The target is the ribonuclease P protein component from Sediminitomix flava.

Target sequence: MFTEGSSVFSYPFKLYYLPSSQSSETTSFVYPEFLVSVSKRNFKHAVDRNRIKRMIRENYRLHKAILEESGTSLHAIGVVYVGKKIEPFDLMDRKLRKLLYTLGEKA

Starting binder: QKKELKKKLKKLKKKAKKGGSEELEEAVEELEIELEMSEAEYIFDQFLMKLLQMIVQIRESKKLSKKEKEKLLSMIRSFFKKIEEIFNSQ

The predicted pose of the binder on its target:
């Protein structure tokens, strides 16, 4: 029986995750695998899609410690960028950080 | 039918903005995105979820060595990149 997937949303991001099957606040923390995709529907040029992916990865790198601080046992995160335009870096930063805090609460 | 739902969602979004509820506004934005999703986007999201499930199973396995886990995770990262490129190749 498969564990059902979960998602959280804060425009322009839809974030998918799965809770660990083991509660493990007493084990060493390991950062989750982080997969990033940009929806083709809104961005036909690979240059634009790659720029968005780089911005997302940089924002994650800057803030992933939120997950360690919460003690959340997550193994995998998938982020899909569903925005219709390339949002400013500071907006992406605030929205991704909000999602990471939400994951720390839910997982 | 989609046009009628889009109109209702736009009205609800305006009410959420006037009321200052970011949570409601984002919920409406999520519904708008889901209403506009193509079949290919649904398939990709399902594929993404299955890859996440595989990553969890690999990491939590008591039968796989650390070296085997890293090799499988590396293969999954590469596979995801290729599939994502296929979905975005146009």
């Amino acid at each position: 029986m498969f564990t059902e997937g979960s998602s959280v949303f804060s425009y322009p991001f839809k974030l998918y995750y799965l809770p660990s099957s083991q509660s493990s606040e007493t084990t060493s923390f390991v950062y989750p695998e982080f997969l990033v995709s940009v929806s083709k529907r809104n961005f036909k040029h690979a240059v634009d899609r790659n720029r968005i992916k780089r911005m997302i990865r940089e924002n994650y790198r800057l803030h992933k410690a939120i997950l360690e601080e919460s003690g959340t046992s997550l193994h995998a995160i998938g982020v899909v960028y569903v925005g219709k335009k390339i949002e400013p870096f500071d907006l992406m930063d605030r929205k991704l950080r909000k999602l990471l805090y939400t994951l720390g609460e839910k997982a | 039918q989609k046009k009628e739902l889009k109109k209702k969602l736009k009205k609800l979004k305006k009410k959420a903005k006037k009321g200052g509820s970011e949570e409601l506004e984002e919920a409406v934005e999520e519904l708008e995105i889901e209403l506009e999703m193509s079949e290919a986007e649904y398939i990709f999201d399902q594929f993404l979820m299955k890859l996440l499930q595989m990553i969890v199973q690999i990491r939590e396995s008591k039968k796989l060595s650390k070296k085997e886990k890293e090799k499988l995770l590396s293969m999954i990262r590469s596979f995801f990149k290729k599939i994502e490129e296929i979905f975005n190749s146009q």

All structures and outcomes here are computed, so they predict binding and do not measure it.

## Round 1: position 48

L48Y comes out behind the starting design in the prediction. The binder's L48, in helix 3, rests on target strand residues Y16, L35 and G78. Tyrosine keeps these contacts, reaches V79 and V80, and hydrogen-bonds to the backbone of L35 and V79. Elsewhere, binder E34 loses its salt bridge to target K14, and binder E84 its hydrogen bond to target S37. The larger ring may fit only at a cost to other contacts.

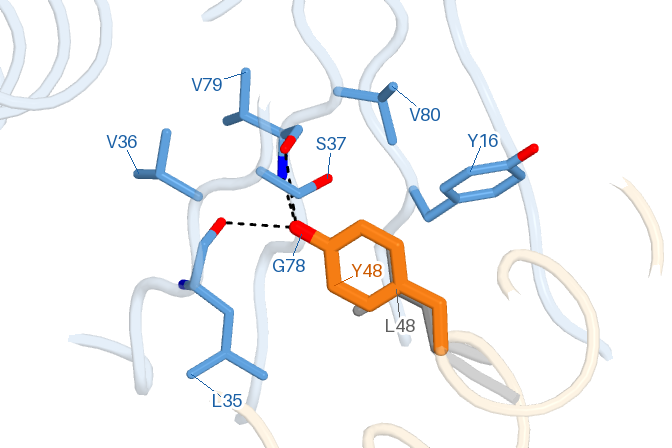
Binder mutation L48Y near target Y16, L35, G78 and V79, with the old side chain gray, the new one orange and target residues blue. Each close-up shows one of several predicted models, with close polar atoms joined by dashes; the discussion ignores those that don't recur across predictions.

## Round 2: positions 26, 34 and 77

The calculation strongly disfavors E26Y+E34V+R77F. In binder helix 2, E26 hydrogen-bonds to target S10 and pairs with K95 and K98, whereas tyrosine only lies against Y11. Valine at 34 gives up target K14, and phenylalanine at 77, in helix 4, trades a salt bridge with target E33 for packing on E33 and L35. Lost charge pairing is a plausible cause, though no single mutation can be blamed.

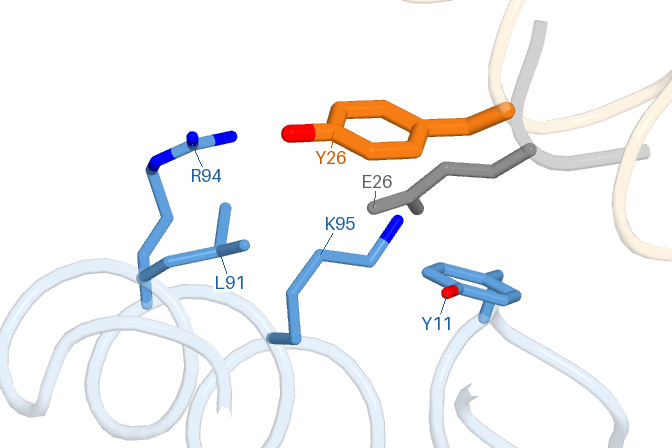
E26Y near target Y11, R94 and K95, with the old binder laid onto the new pose.

## Round 3: positions 26, 48 and 84

E26T+L48Q+E84Q falls far behind in the prediction. Threonine at 26 touches target F9 but has none of the glutamate's polar contacts. Glutamine at 48 only grazes the largely nonpolar patch that leucine covers. In helix 4, glutamine at 84 reduces the salt bridge with target K53 to a hydrogen bond. Any of these losses could contribute.

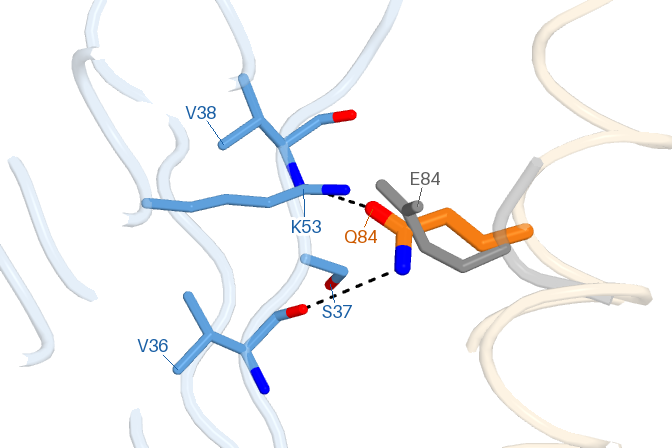
E84Q beside target V36, S37, V38 and K53.

## Round 4: positions 48, 55 and 80

L48F+I55V+F80Y is heavily disfavored, and the calculation finds no reliable placement for the binder. The original residues all lie on the target's strands: L48 on Y16, L35 and G78, I55 on E33 and A76, and F80 on L35 and V36. Resizing them together may spoil the fit, but there are no trustworthy new contacts to check.

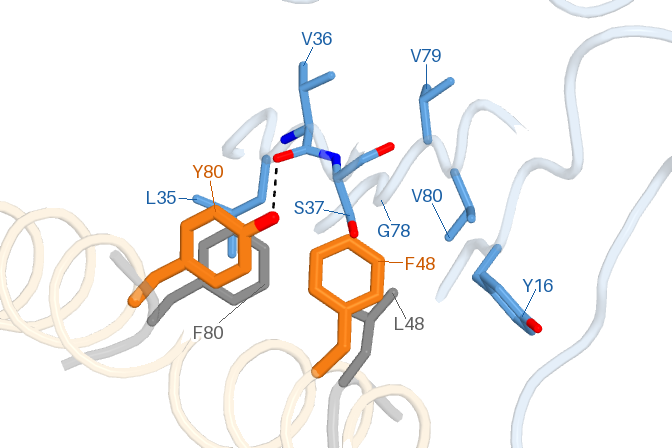
L48F and F80Y with target residues including Y16, L35, V36 and G78.

## Round 5: position 73

With L73I, the prediction is essentially unchanged. Leucine in binder helix 4 just brushes target E33, and isoleucine sits more fully against it. Binder R77 gains contacts with target F34 and L35, while binder E60 loses a hydrogen bond to target H75. This edge position seems to accept either side chain, and the starting design remains the best so far.

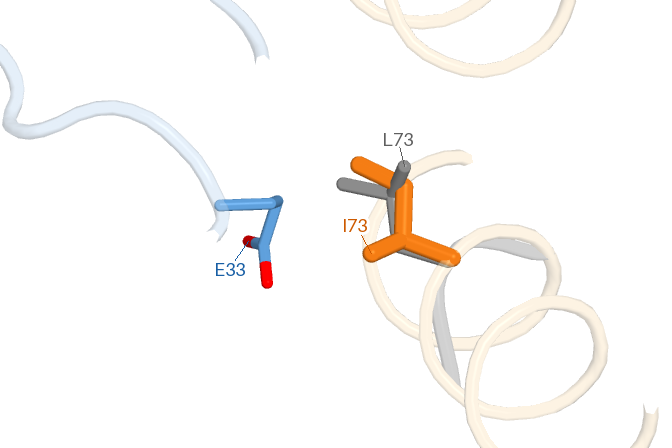
L73I next to target E33.

## Round 6: positions 22, 59 and 90

The calculation disfavors E22R+R59N+Q90V. Binder E22 forms a salt bridge with target K98, but arginine puts a positive charge near K95. R59, in binder helix 3, pairs with target E33 and hydrogen-bonds to the backbone of Y31 and H75; the shorter asparagine keeps only packing on H75. Position 90 hardly meets the target either way, so the first two mutations are the likelier causes.

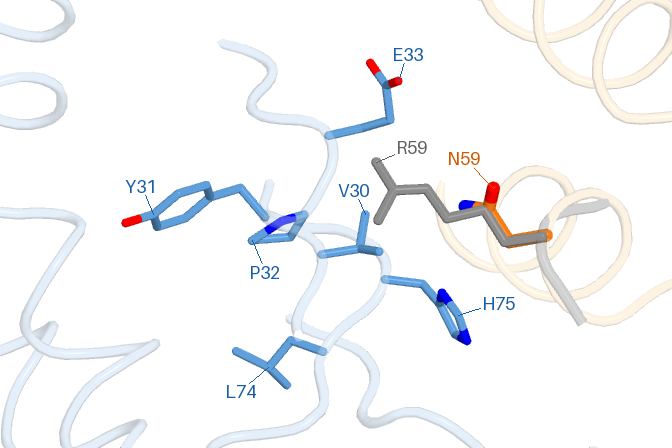
R59N among target Y31, P32, E33 and H75.

## Round 7: positions 36, 60 and 84

E36M+E60R+E84R comes out far behind, with no dependable predicted pose. Before the change, binder E36 pairs with target R41 and K84, E60 hydrogen-bonds to target S20, S21 and H75, and binder E84 pairs with target K53. Removing these acids and adding arginines probably suits such a basic target poorly.

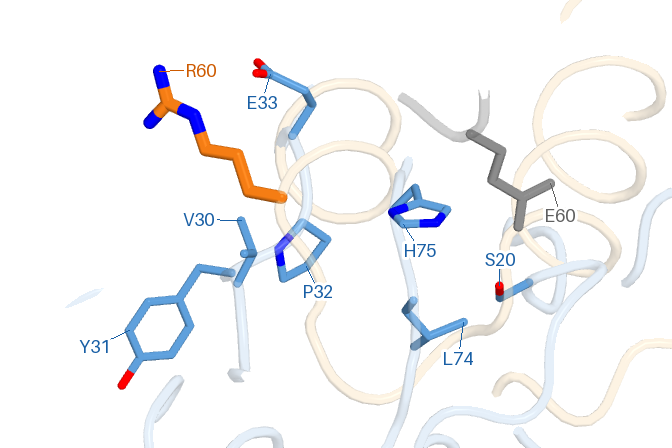
E60R near target S20, E33 and H75, with the variant laid onto the earlier design's pose.

## Round 8: positions 55, 80 and 87

I55R+F80H+F87I is strongly disfavored, and the modelled arrangement is too uncertain to interpret. Binder I55 normally packs on target E33 and A76, F80 covers L35 and V36, and F87 skims K40. A long, charged arginine might be hard to accommodate at 55, but this round cannot separate the mutations.

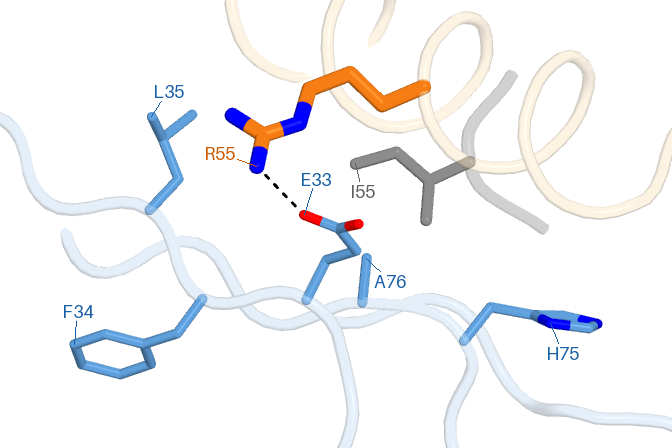
I55R with target E33, L35, H75 and A76.

## Round 9: position 48

L48M draws level with the best design so far in the prediction and is not carried forward. Methionine keeps target Y16 and G78 and exchanges L35 for V80, while binder L52 picks up L35. A flexible, nonpolar chain near leucine's size appears to fit where tyrosine's ring is less welcome.

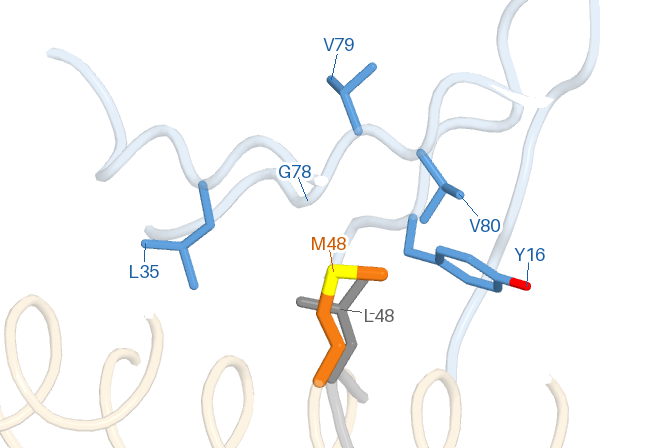
L48M among target Y16, L35, G78 and V80.

## Round 10: position 90

Q90N makes no real difference to the calculation. The binder's last residue goes from faint contact with target K40 and K44 to packing on K40, and binder F87 gains a backbone hydrogen bond to that lysine. Contacts at this probably mobile tip seem to count for little, so Q90 stays.

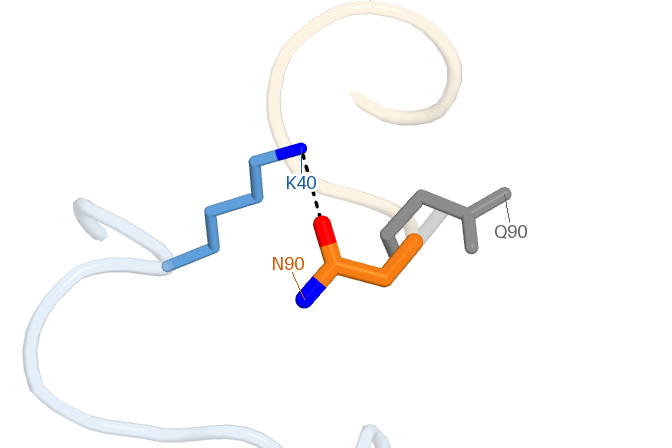
Q90N beside target K40.

## Round 11: positions 29, 30 and 80

The prediction puts E29M+E30K+F80M about even with the best design so far. Methionine at 29 keeps target Y11 but leaves F9, lysine at 30 still lies on F9, and methionine at 80 only grazes L35, V36 and S37. Salt bridges from binder E22 and E34 also disappear. The original glutamates at 29 and 30 pack without pairing, which may explain the tolerance, although gains and losses could cancel. None of these mutations is kept.

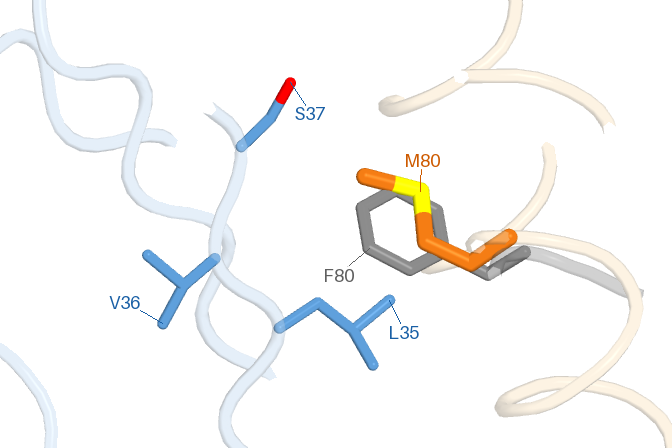
F80M near target L35, V36 and S37.

## Round 12: position 80

F80H comes out ahead in the prediction and becomes the best design so far. Phenylalanine packs on target L35 and V36. Histidine keeps a ring against L35 and adds a hydrogen bond to S37, apparently suiting a strand where nonpolar and polar side chains lie close together. The gain comes despite binder E84 losing its own hydrogen bond to S37, and E34 and E60 losing polar contacts too. The poor result in round 8 therefore probably depends on the accompanying mutations.

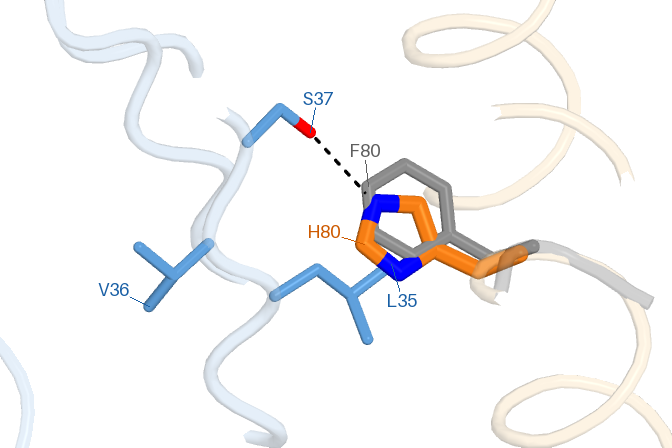
F80H with target L35, V36 and S37.

## Round 13: positions 30, 48 and 77

Added to the F80H design, E30D+L48I+R77Q is disfavored by the calculation. Aspartate at 30 keeps target F9 and gains a salt bridge to K14. However, isoleucine at 48 makes only glancing contact with the strands, perhaps because it branches closer to the backbone. Glutamine at 77 holds target E33 by a hydrogen bond in place of a salt bridge. These losses may outweigh the new pair.

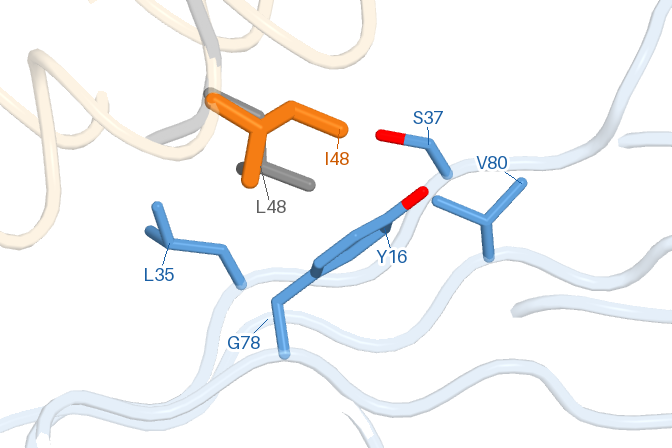
L48I near target Y16, L35, S37 and G78.

## Round 14: position 87

F87W comes out behind in the prediction. Phenylalanine in binder helix 4 makes slight contact with target K40, and tryptophan finds no lasting partner. Binder E34 even regains its salt bridge to target K14, so the contacts do not explain the decline well.

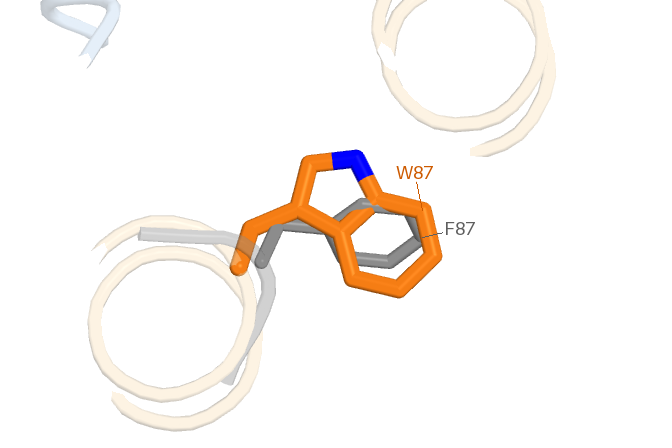
F87W, with no target residue close enough to be drawn.

## Round 15: positions 41, 55 and 89

The calculation strongly disfavors E41Y+I55Y+S89L and yields no credible pose. Tyrosine at 41, in binder helix 3, replaces an acid that pairs with target R41 and hydrogen-bonds to S39. The other tyrosine adds bulk where I55 meets target E33 and A76, while S89 has only marginal contact with K40. Lost pairing and crowding are both possible causes.

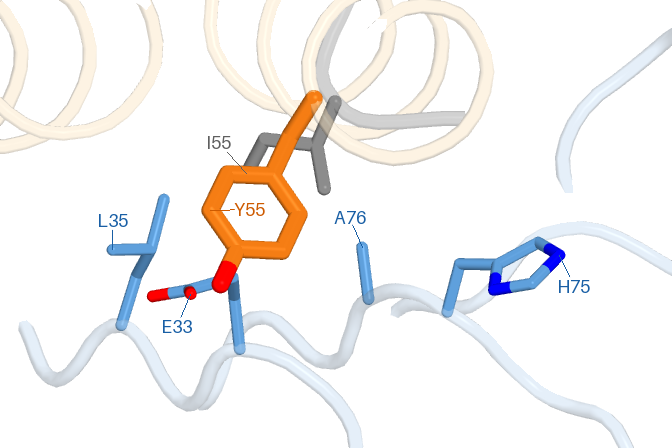
I55Y near target E33, L35, H75 and A76, with the variant laid onto the earlier design's pose.

## Round 16: positions 26, 45 and 52

E26D+D45H+L52V is favored by the calculation and joins F80H in the best design so far. Aspartate at 26 keeps the hydrogen bond to target S10, adds one to the Y11 backbone, touches F9, and pairs with K95 instead of K98. Nearby, binder E22 gains salt bridges to target R94 and K95, and binder E23 to K98.

In helix 3, histidine at 45 preserves the hydrogen bond to target Y16 and also reaches V80. The smaller valine at 52 keeps target Y16 and A76 and gains Y17, but leaves L18, I77 and G78. The richer charge network is a plausible source of the gain, though the mutations share the credit.

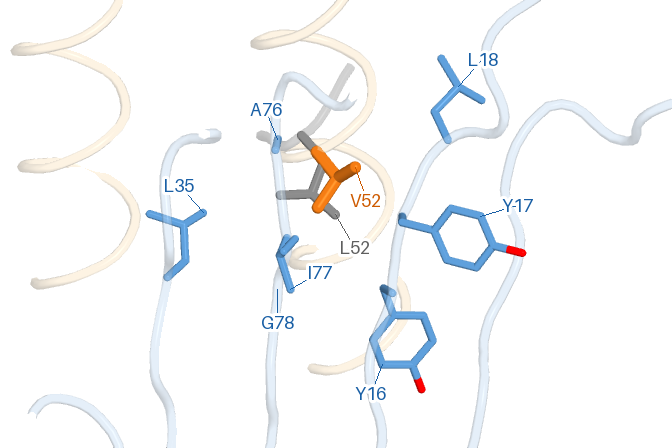
L52V among target Y16, Y17, L18, A76 and G78.

## Round 17: position 46

Q46R leaves the prediction about where it is and is not kept. Neither glutamine nor arginine at this helix 3 position makes sustained contact with the target, which probably explains why the added charge matters so little.

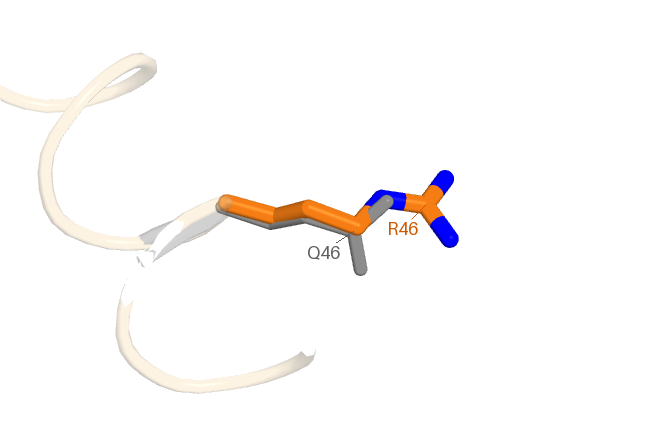
Q46R, with no target residue near enough to be drawn.

## What the target wants

The best design overall carries E26D+D45H+L52V+F80H. It comes out far ahead of the start in the prediction, with a confidently modelled interface.

Final binder: QKKELKKKLKKLKKKAKKGGSEELEDAVEELEIELEMSEAEYIFHQFLMKLVQMIVQIRESKKLSKKEKEKLLSMIRSFHKKIEEIFNSQ

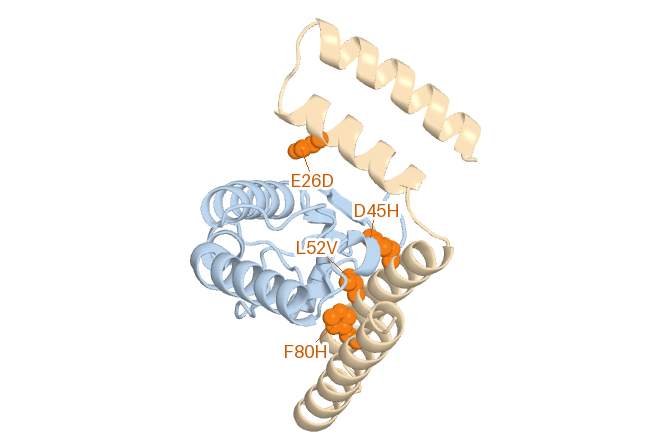
The final complex, with the target pale blue, the binder pale orange and the side chains that differ from the start as orange spheres.

At the center, the predictions favor moderately sized nonpolar side chains on binder helix 3, facing the target's strands around Y16, L35, A76 and G78. Position 48 takes leucine or methionine, and valine at 52 belongs to the best design. Isoleucine is the safest choice at 55, although its replacements are tested only in combination. Beside this patch, histidine combines packing with hydrogen bonding, at 45 toward target Y16 and at 80 toward target L35 and S37. Only the gain at 80 is isolated.

Around the center, the predictions favor matched charges. Binder acids at 22, 23 and 26 face the target helix bearing R94, K95 and K98, those at 36 and 41 meet target R41, and the one at 84 meets target K53. Binder arginines at 59 and 77 pair with target E33. This evidence comes from combined mutations, so it supports the pattern more than any one pair.

The calculations argue against bulky rings at 48, tryptophan at 87, and combinations that strip or reverse these paired charges. The changes tried at 46, 73 and 90 offer little, and extra contacts alone do not ensure better predicted binding.